The starting design is a 75-residue minibinder that lays two helices against a mostly helical patch on its target, a bacterial metal-dependent hydrolase.

Target sequence: MSRSSLYPEQQLQRRALAWALRLKVNPEKVVIERLPGKWGSCAPNGVVKFATDLAAMNDGFQDYVIVHELLHLRYRDHGKFFKAMMTAHVPDWREVEQELSNATTTRTLENRAVRREGSGPSKDES

Starting design: SNIYYRRLRRAIMKLLKELMEESDDKEEVLEVAKIVAKAGKEIMKEKNKDKPEKTVSEEELQELYKQLEEFVKEN

Computed backbone of the complex, before any changes:
């Protein structure tokens, strides 16, 4: 049983725009495209991008990535405001980040820098 | 007494103070604290959907908003 009769990328874009309204942020543009090495990004000019293959992930992971990137329209770093808003809208976000961090840690046995606070608009700080 | 309201109020007042440490923008501090308070109420409602007495009412949420506003104005 499919999630919708619409194309997955259209569904993802609609989901992101619905979140933007709910978060009261106004992205310049929401683009679904191939993003090697990351699930989403938020550029300083307000262009928010999501990876094409995010459309195939479960709703919870989609919501995590979407809210994470959209909040960078209001909060440049991962301070208390960012974390409070993440908790309010994606209550399980820390569990998702832990899962991503574990996967990154496994791959970064060759890389010592796994987490940085204040990362710019990029894939989460994993 | 309504322990769920008291737990929510305590958590939100702590958050409010933490946000005020990061920002002098009282409007944004209040906005975010209210958003988190409403989200907390909704989470309790979902977890206790068969037991409505184990939630925070809309009236209690509005009272909490007033308390947040008063605290920010006085500090």
């Amino acid at each position: 049983m499919s999630r919708s009769s619409l194309y997955p990328e259209q569904q993802l874009q609609r989901r992101a725009l619905a979140w933007a309204l709910r978060l009261k942020v106004n992205p310049e543009k929401v683009v679904i495209e191939r993003l090697p090495g990351k699930w989403g990004s938020c550029a300083p000019n307000g262009v928010v991008k999501f990876a094409t293959d995010l459309a195939a992930m479960n709703d919870g992971f989609q919501d995590y990535v979407i809210v994470h990137e959209l909040l960078h329209l209001r909060y440049r770093d991962h301070g208390k405001f960012f974390k409070a808003m993440m908790t309010a809208h994606v209550p399980d976000w820390r569990e998702v980040e832990q899962e991503l961090s574990n996967a990154t840690t496994t791959r970064t046995l060759e890389n010592r820098a796994v987490r940085r606070e204040g990362s710019g608009p990029s894939k989460d700080e994993s | 007494s309504n322990i769920y309201y008291r737990r929510l109020r305590r958590a939100i007042m702590k958050l409010l103070k933490e946000l005020m440490e990061e920002s002098d923008d009282k409007e944004e501090v209040l906005e975010v604290a209210k958003i988190v308070a409403k989200a907390g109420k909704e989470i309790m409602k979902e977890k206790n959907k068969d037991k409505p007495e184990k939630t925070v009412s809309e009236e209690e949420l509005q009272e909490l908003y007033k308390q947040l506003e008063e605290f920010v104005k006085e500090n």

The binder's L19, E22, S23, E28, V29 and V32 surround the target's F81, while its E28 and E31 form salt bridges with the target's R74. Farther along the binder's second helix, I35, V36, A39 and I43 meet the target's M85, A84, A88 and P91, respectively.

All structures and shifts in binding described here are computed, and none has been checked by experiment. Each step makes one or more replacements in the parent sequence, meaning the best design so far.

Problem: I35, on the binder's second helix, rests against the target's M85. What does I35D do?

Solution: It brings a large predicted loss. D35 still touches M85 and forms salt bridges with the target's K24 and R74, but the binder's E28 loses its hydrogen bond to the target's Y75. The new ion pairs probably cannot repay the cost of putting a charge against a nonpolar surface.

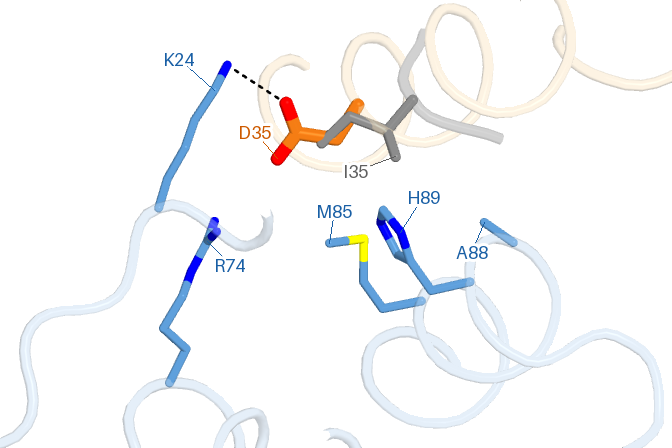
I35D beside target K24, R74, M85, A88 and H89, with the old side chain gray, the new one orange and target residues blue. These views use one predicted model apiece and draw its polar contacts as dashes; only those that persist from model to model count as bonds in the text.

Problem: The binder's L15 touches target A84, E18 touches K80, and E28 meets R74, Y75 and F81. How does L15M/E18K/E28K fare?

Solution: It underperforms badly in silico, and no reliable bound arrangement emerges. Two new lysines near the target's K80 and R74 could be repelled, though the three replacements cannot be judged separately.

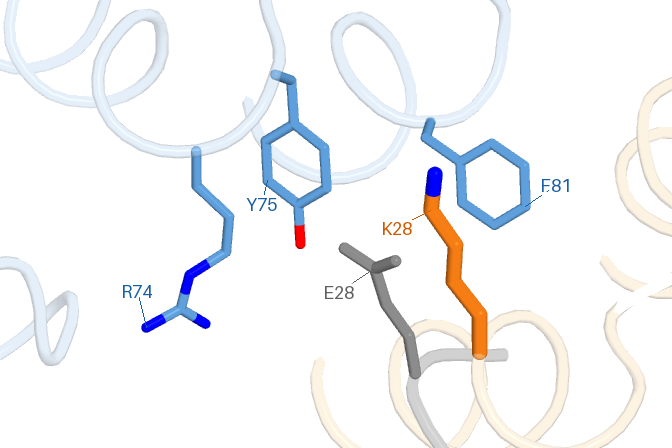
E28K with target R74, Y75 and F81.

Problem: At one end of the interface, the binder's I43 leans on the target's P91. What happens with I43R?

Solution: The calculation favors it, and I43R enters the parent sequence. Arginine keeps the P91 contact and adds hydrogen bonds to the backbone of the target's T87 and A88. Its long stem likely stands in for isoleucine while its tip reaches carbonyl oxygens exposed near the end of the target helix.

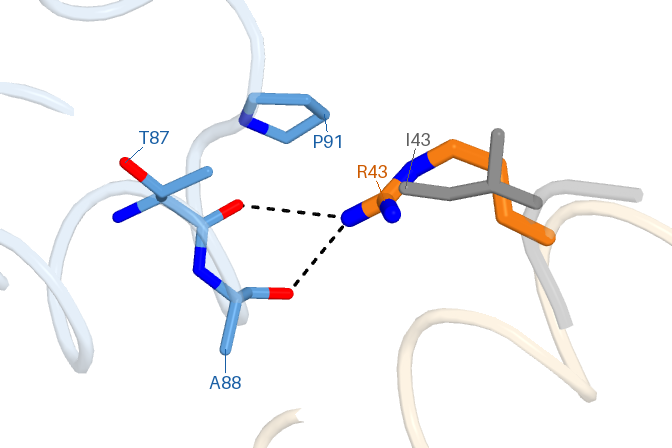
I43R with target T87, A88 and P91.

Problem: K51 sits in a binder loop and makes no lasting contact with the target. Does K51Q matter?

Solution: Predicted binding is essentially unchanged, so K51 stays. Glutamine does not engage the target either, which probably explains the tie.

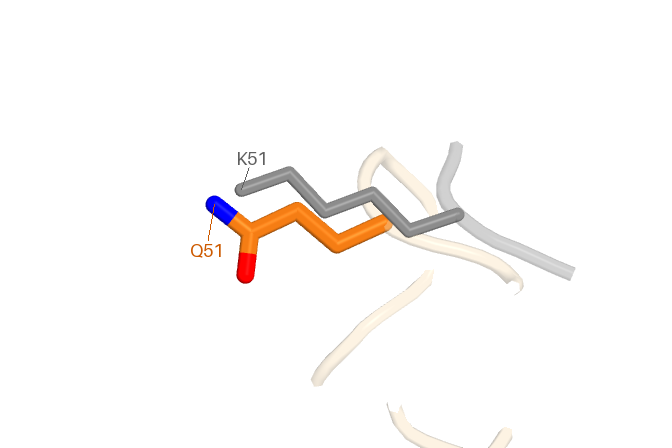
K51Q, with no target residue near enough to draw.

Problem: The binder's R43 now reaches the target's T87, A88 and P91. What is the effect of R43V?

Solution: This replacement is expected to hurt. Valine makes no consistent target contact, presumably because it is too short, and its side chain cannot donate hydrogen bonds.

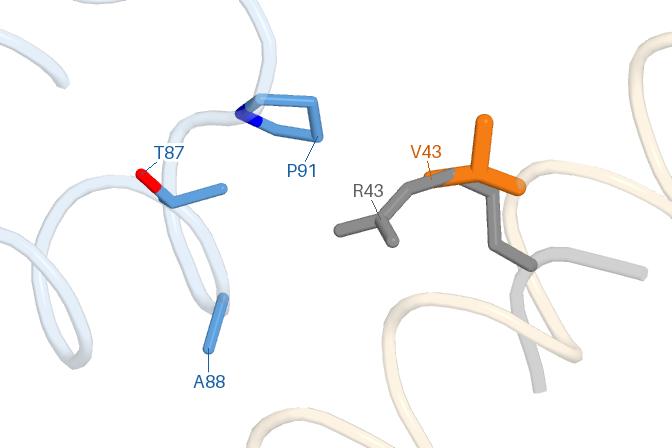
R43V with target T87, A88 and P91.

Problem: In the model of the current parent sequence, E28 on the second helix lies against the target's F81. How does E28Y compare?

Solution: It is strongly disfavored by the calculation. The tyrosine touches target R74, Y75 and F81 and hydrogen bonds to the first two, yet the binder's E31 loses its salt bridge to R74. Charge pairing around R74 may be worth more than added contact.

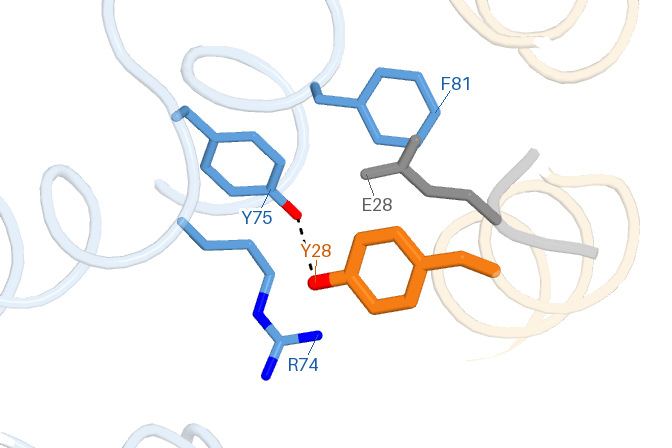
E28Y with target R74, Y75 and F81.

Problem: L19, on the binder's first helix, contacts target K80 and F81, while E28 touches F81 and I35 touches M85. What comes of L19Q/E28V/I35V?

Solution: The predicted loss is large, and the binder cannot be placed with confidence. Making position 19 polar, removing an acid and shortening position 35 could each contribute.

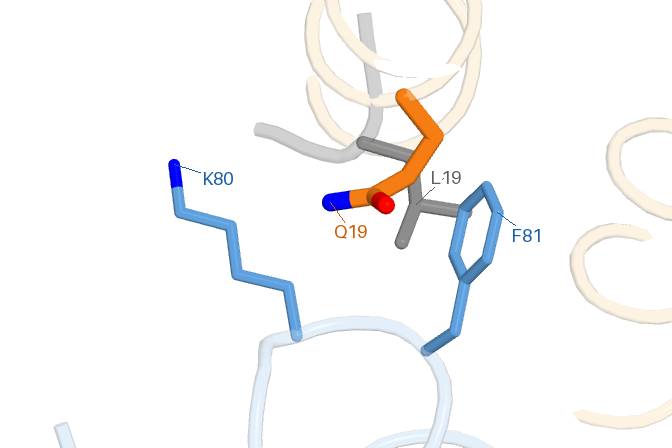
L19Q with target K80 and F81.

Problem: The binder's L19, E28 and V29 all border the target's F81, with L19 also reaching K80. What about L19E/E28V/V29M?

Solution: This variant falls far below the parent sequence in silico, with no trustworthy docked structure. Glutamate might in principle pair with K80, but it would also bring a charge beside an aromatic ring. Disturbed packing around F81 is a plausible cause, though no single replacement is isolated.

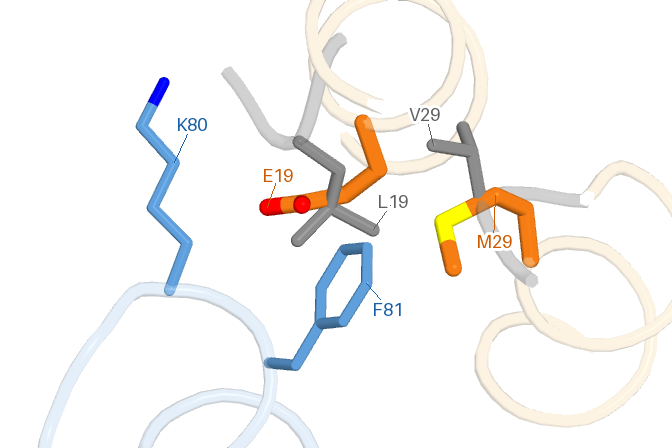
L19E and V29M with target K80 and F81.

Problem: E22, at the end of the binder's first helix, touches target G79 and K80 and hydrogen bonds to the K80 backbone. What does the shorter acid in E22D do?

Solution: The calculation finds little difference, and E22 is kept. Aspartate trades the backbone hydrogen bond for a salt bridge with K80, and the binder's E18 picks up a backbone hydrogen bond with that same lysine. These exchanges seem to balance.

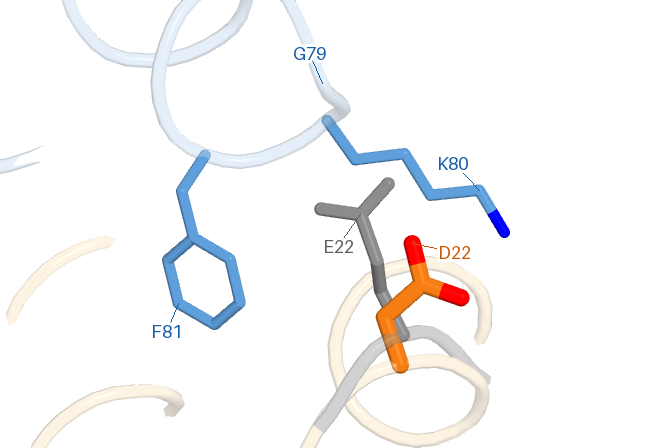
E22D with target G79, K80 and F81.

Problem: The binder's V29 touches target F81, whereas I3 on the first helix and G40 on the second have no persistent target partner. How does I3K/V29A/G40E perform?

Solution: It outperforms the parent sequence in silico, and all three replacements are carried forward. A29 still touches F81, and neither K3 nor E40 makes a stable target contact. The binder's E28 now packs against target Y75, while E22 comes near the like-charged target D77. A smaller residue at 29 may let the helix settle differently, but the contacts do not clearly explain the gain or show which replacement provides it.

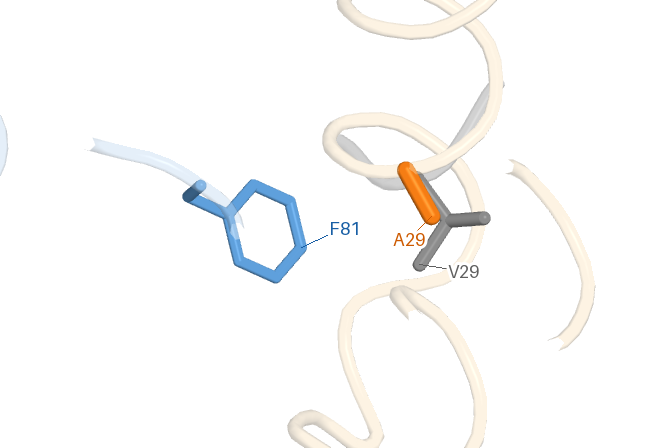
V29A with target F81.

Problem: The binder's L19 nestles against the target's K80 and F81. What follows from L19Y?

Solution: It is expected to hurt severely, and no convincing complex is found. Since this replacement stands alone, position 19 itself is sensitive. Tyrosine is probably too bulky, or too polar at its tip, for the space leucine fills.

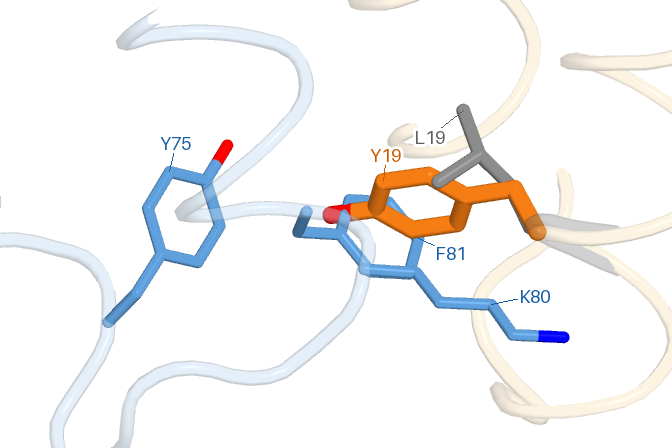
L19Y overlaid on the parent sequence's pose, with target Y75, K80 and F81.

Problem: The binder's E22 hydrogen bonds to the backbone of target K80, E28 engages R74, Y75 and F81, and R43 meets T87 and P91. Where does E22Y/E28V/R43I lead?

Solution: It leads to a steep predicted loss, with the binding geometry left uncertain. Polar interactions are removed at three sites together, which likely matters, although the share of each is unknown.

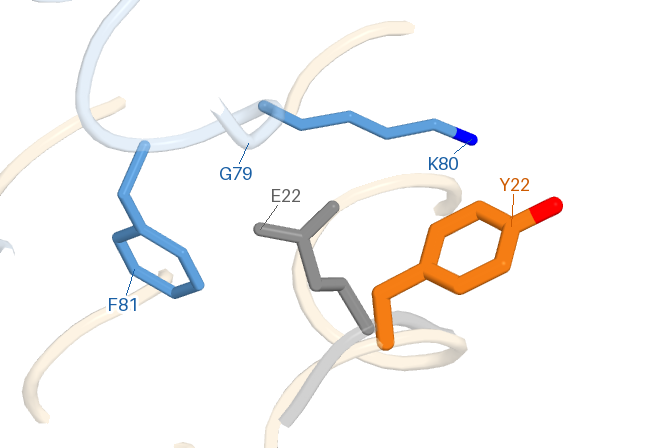
E22Y overlaid on the parent sequence's pose, with target G79, K80 and F81.

Problem: L15, on the binder's first helix, sits against the target's A84. Does L15Q change anything?

Solution: The two designs come out about level in the calculation, so L15 remains. Glutamine only grazes A84, suggesting that this contact contributes little.

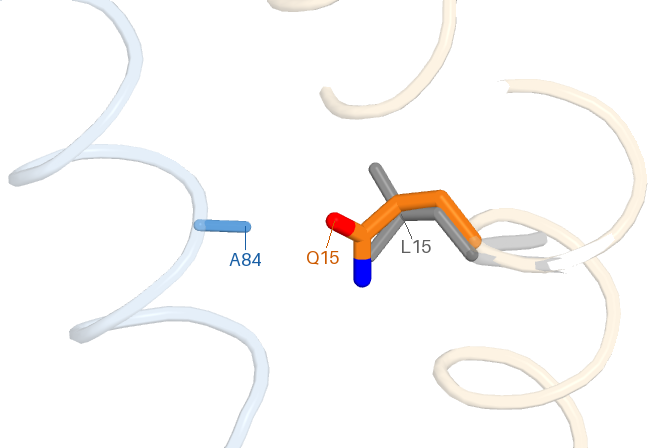
L15Q with target A84.

Problem: The binder's I35 still contacts target M85, but the parent sequence now carries four replacements. How does I35D behave in this setting?

Solution: Once again it is heavily disfavored by the calculation. D35 stays against M85, this time without salt bridges. As before, the binder's V36 gains a contact with target A88, evidently too little to compensate. Both results suggest that M85 needs a nonpolar partner.

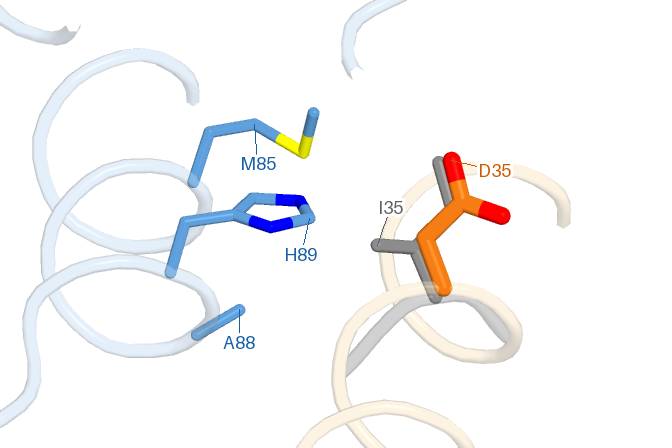
I35D with target M85, A88 and H89.

Problem: The binder's V32 lies against target F81 and M85, while E22 and R43 hydrogen bond to the target backbone at K80 and T87. What does E22R/V32F/R43Q bring?

Solution: It underperforms by a wide margin in silico and yields no dependable placement. Phenylalanine may crowd the center of the interface, arginine may be repelled by K80, and glutamine may fall short of T87. This step cannot tell those possibilities apart.

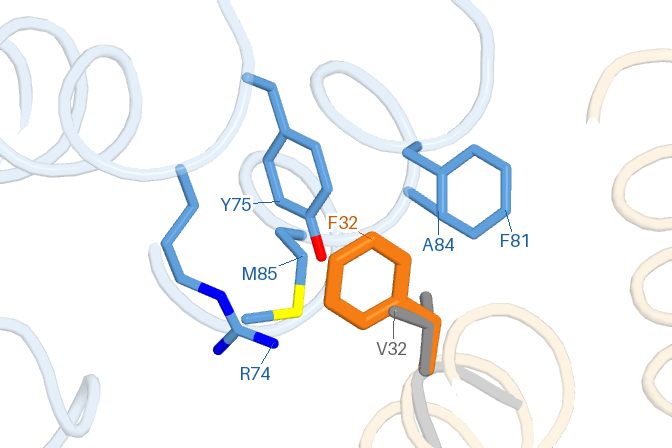
V32F overlaid on the parent sequence's pose, with target R74, Y75, F81, A84 and M85.

Problem: E18, on the binder's first helix, runs alongside the target's K80. How does E18V turn out?

Solution: The result is a predicted loss. Valine still touches K80, so the contacts alone do not account for it. Losing a negative charge near the lysine could be responsible, as could valine's weaker tendency to form a helix.

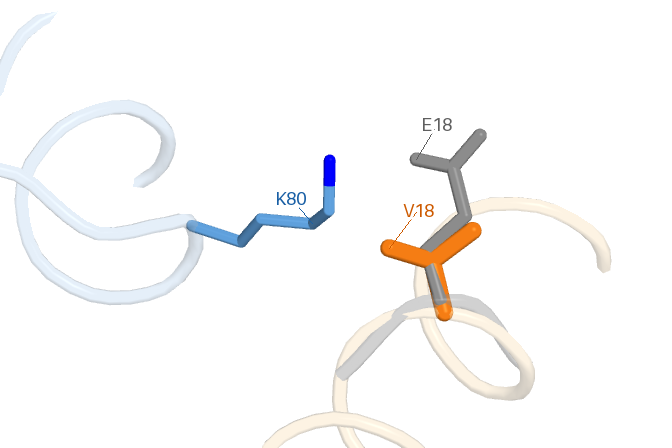
E18V with target K80.

Problem: The binder's E22 contacts target G79 and K80 and sits close to another acid, the target's D77. What happens when E22Q removes its charge?

Solution: The calculation disfavors it. Q22 avoids the like-charge pairing and still touches K80, but it loses the G79 contact and the hydrogen bond to the K80 backbone. A new salt bridge from the binder's E18 to K80 does not make up the difference. Given that aspartate is tolerated earlier, an acid at 22 seems useful despite the nearby D77.

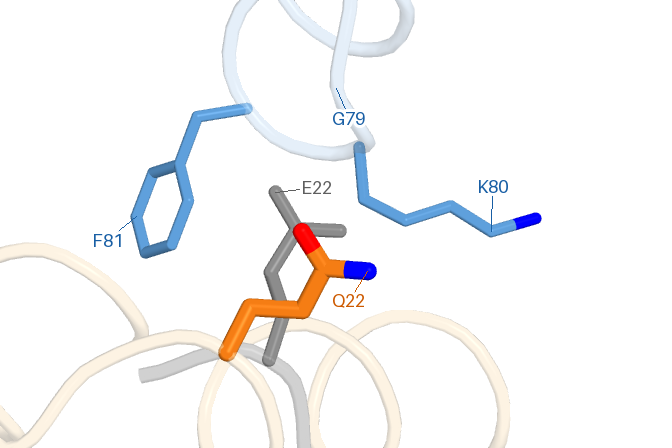
E22Q with target G79, K80 and F81.

The best design overall is I3K/V29A/G40E/I43R, which far outperforms the starting design in silico and has a confidently modelled interface.

Final design: SNKYYRRLRRAIMKLLKELMEESDDKEEALEVAKIVAKAEKERMKEKNKDKPEKTVSEEELQELYKQLEEFVKEN

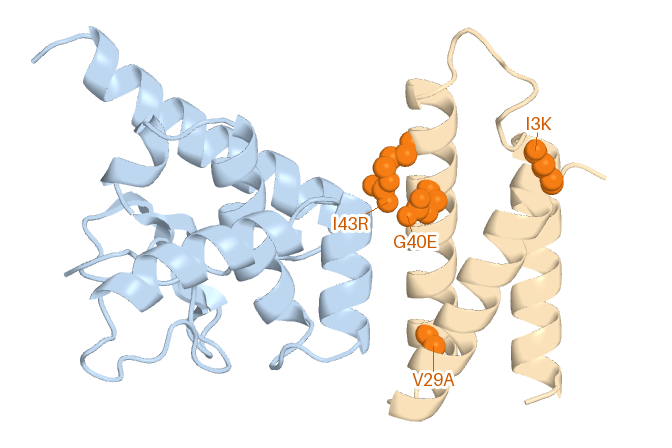
The whole final complex, with the target pale blue, the binder pale orange and the side chains of I3K/V29A/G40E/I43R as orange spheres.

For this target, the predictions favor a close-fitting nonpolar center over its F81 and M85, supplied by the binder's L19, V32 and I35. The evidence is clearest at 19 and 35, where tyrosine and aspartate, respectively, each cause a large predicted loss. Alanine fits at 29, though it is tested only alongside K3 and E40, and positions 15 and 51 both tolerate glutamine.

Around that center, the calculations prefer acids facing the target's basic residues: glutamate at 18 and either acid at 22 near K80, and glutamate at 28 near R74 and Y75. At 43 they prefer arginine, which reaches the target backbone at T87, over isoleucine or valine. They argue against placing a charge on the nonpolar patch, adding bulky aromatics around F81, and giving up the flanking acids, even when the replacement appears to make more contacts.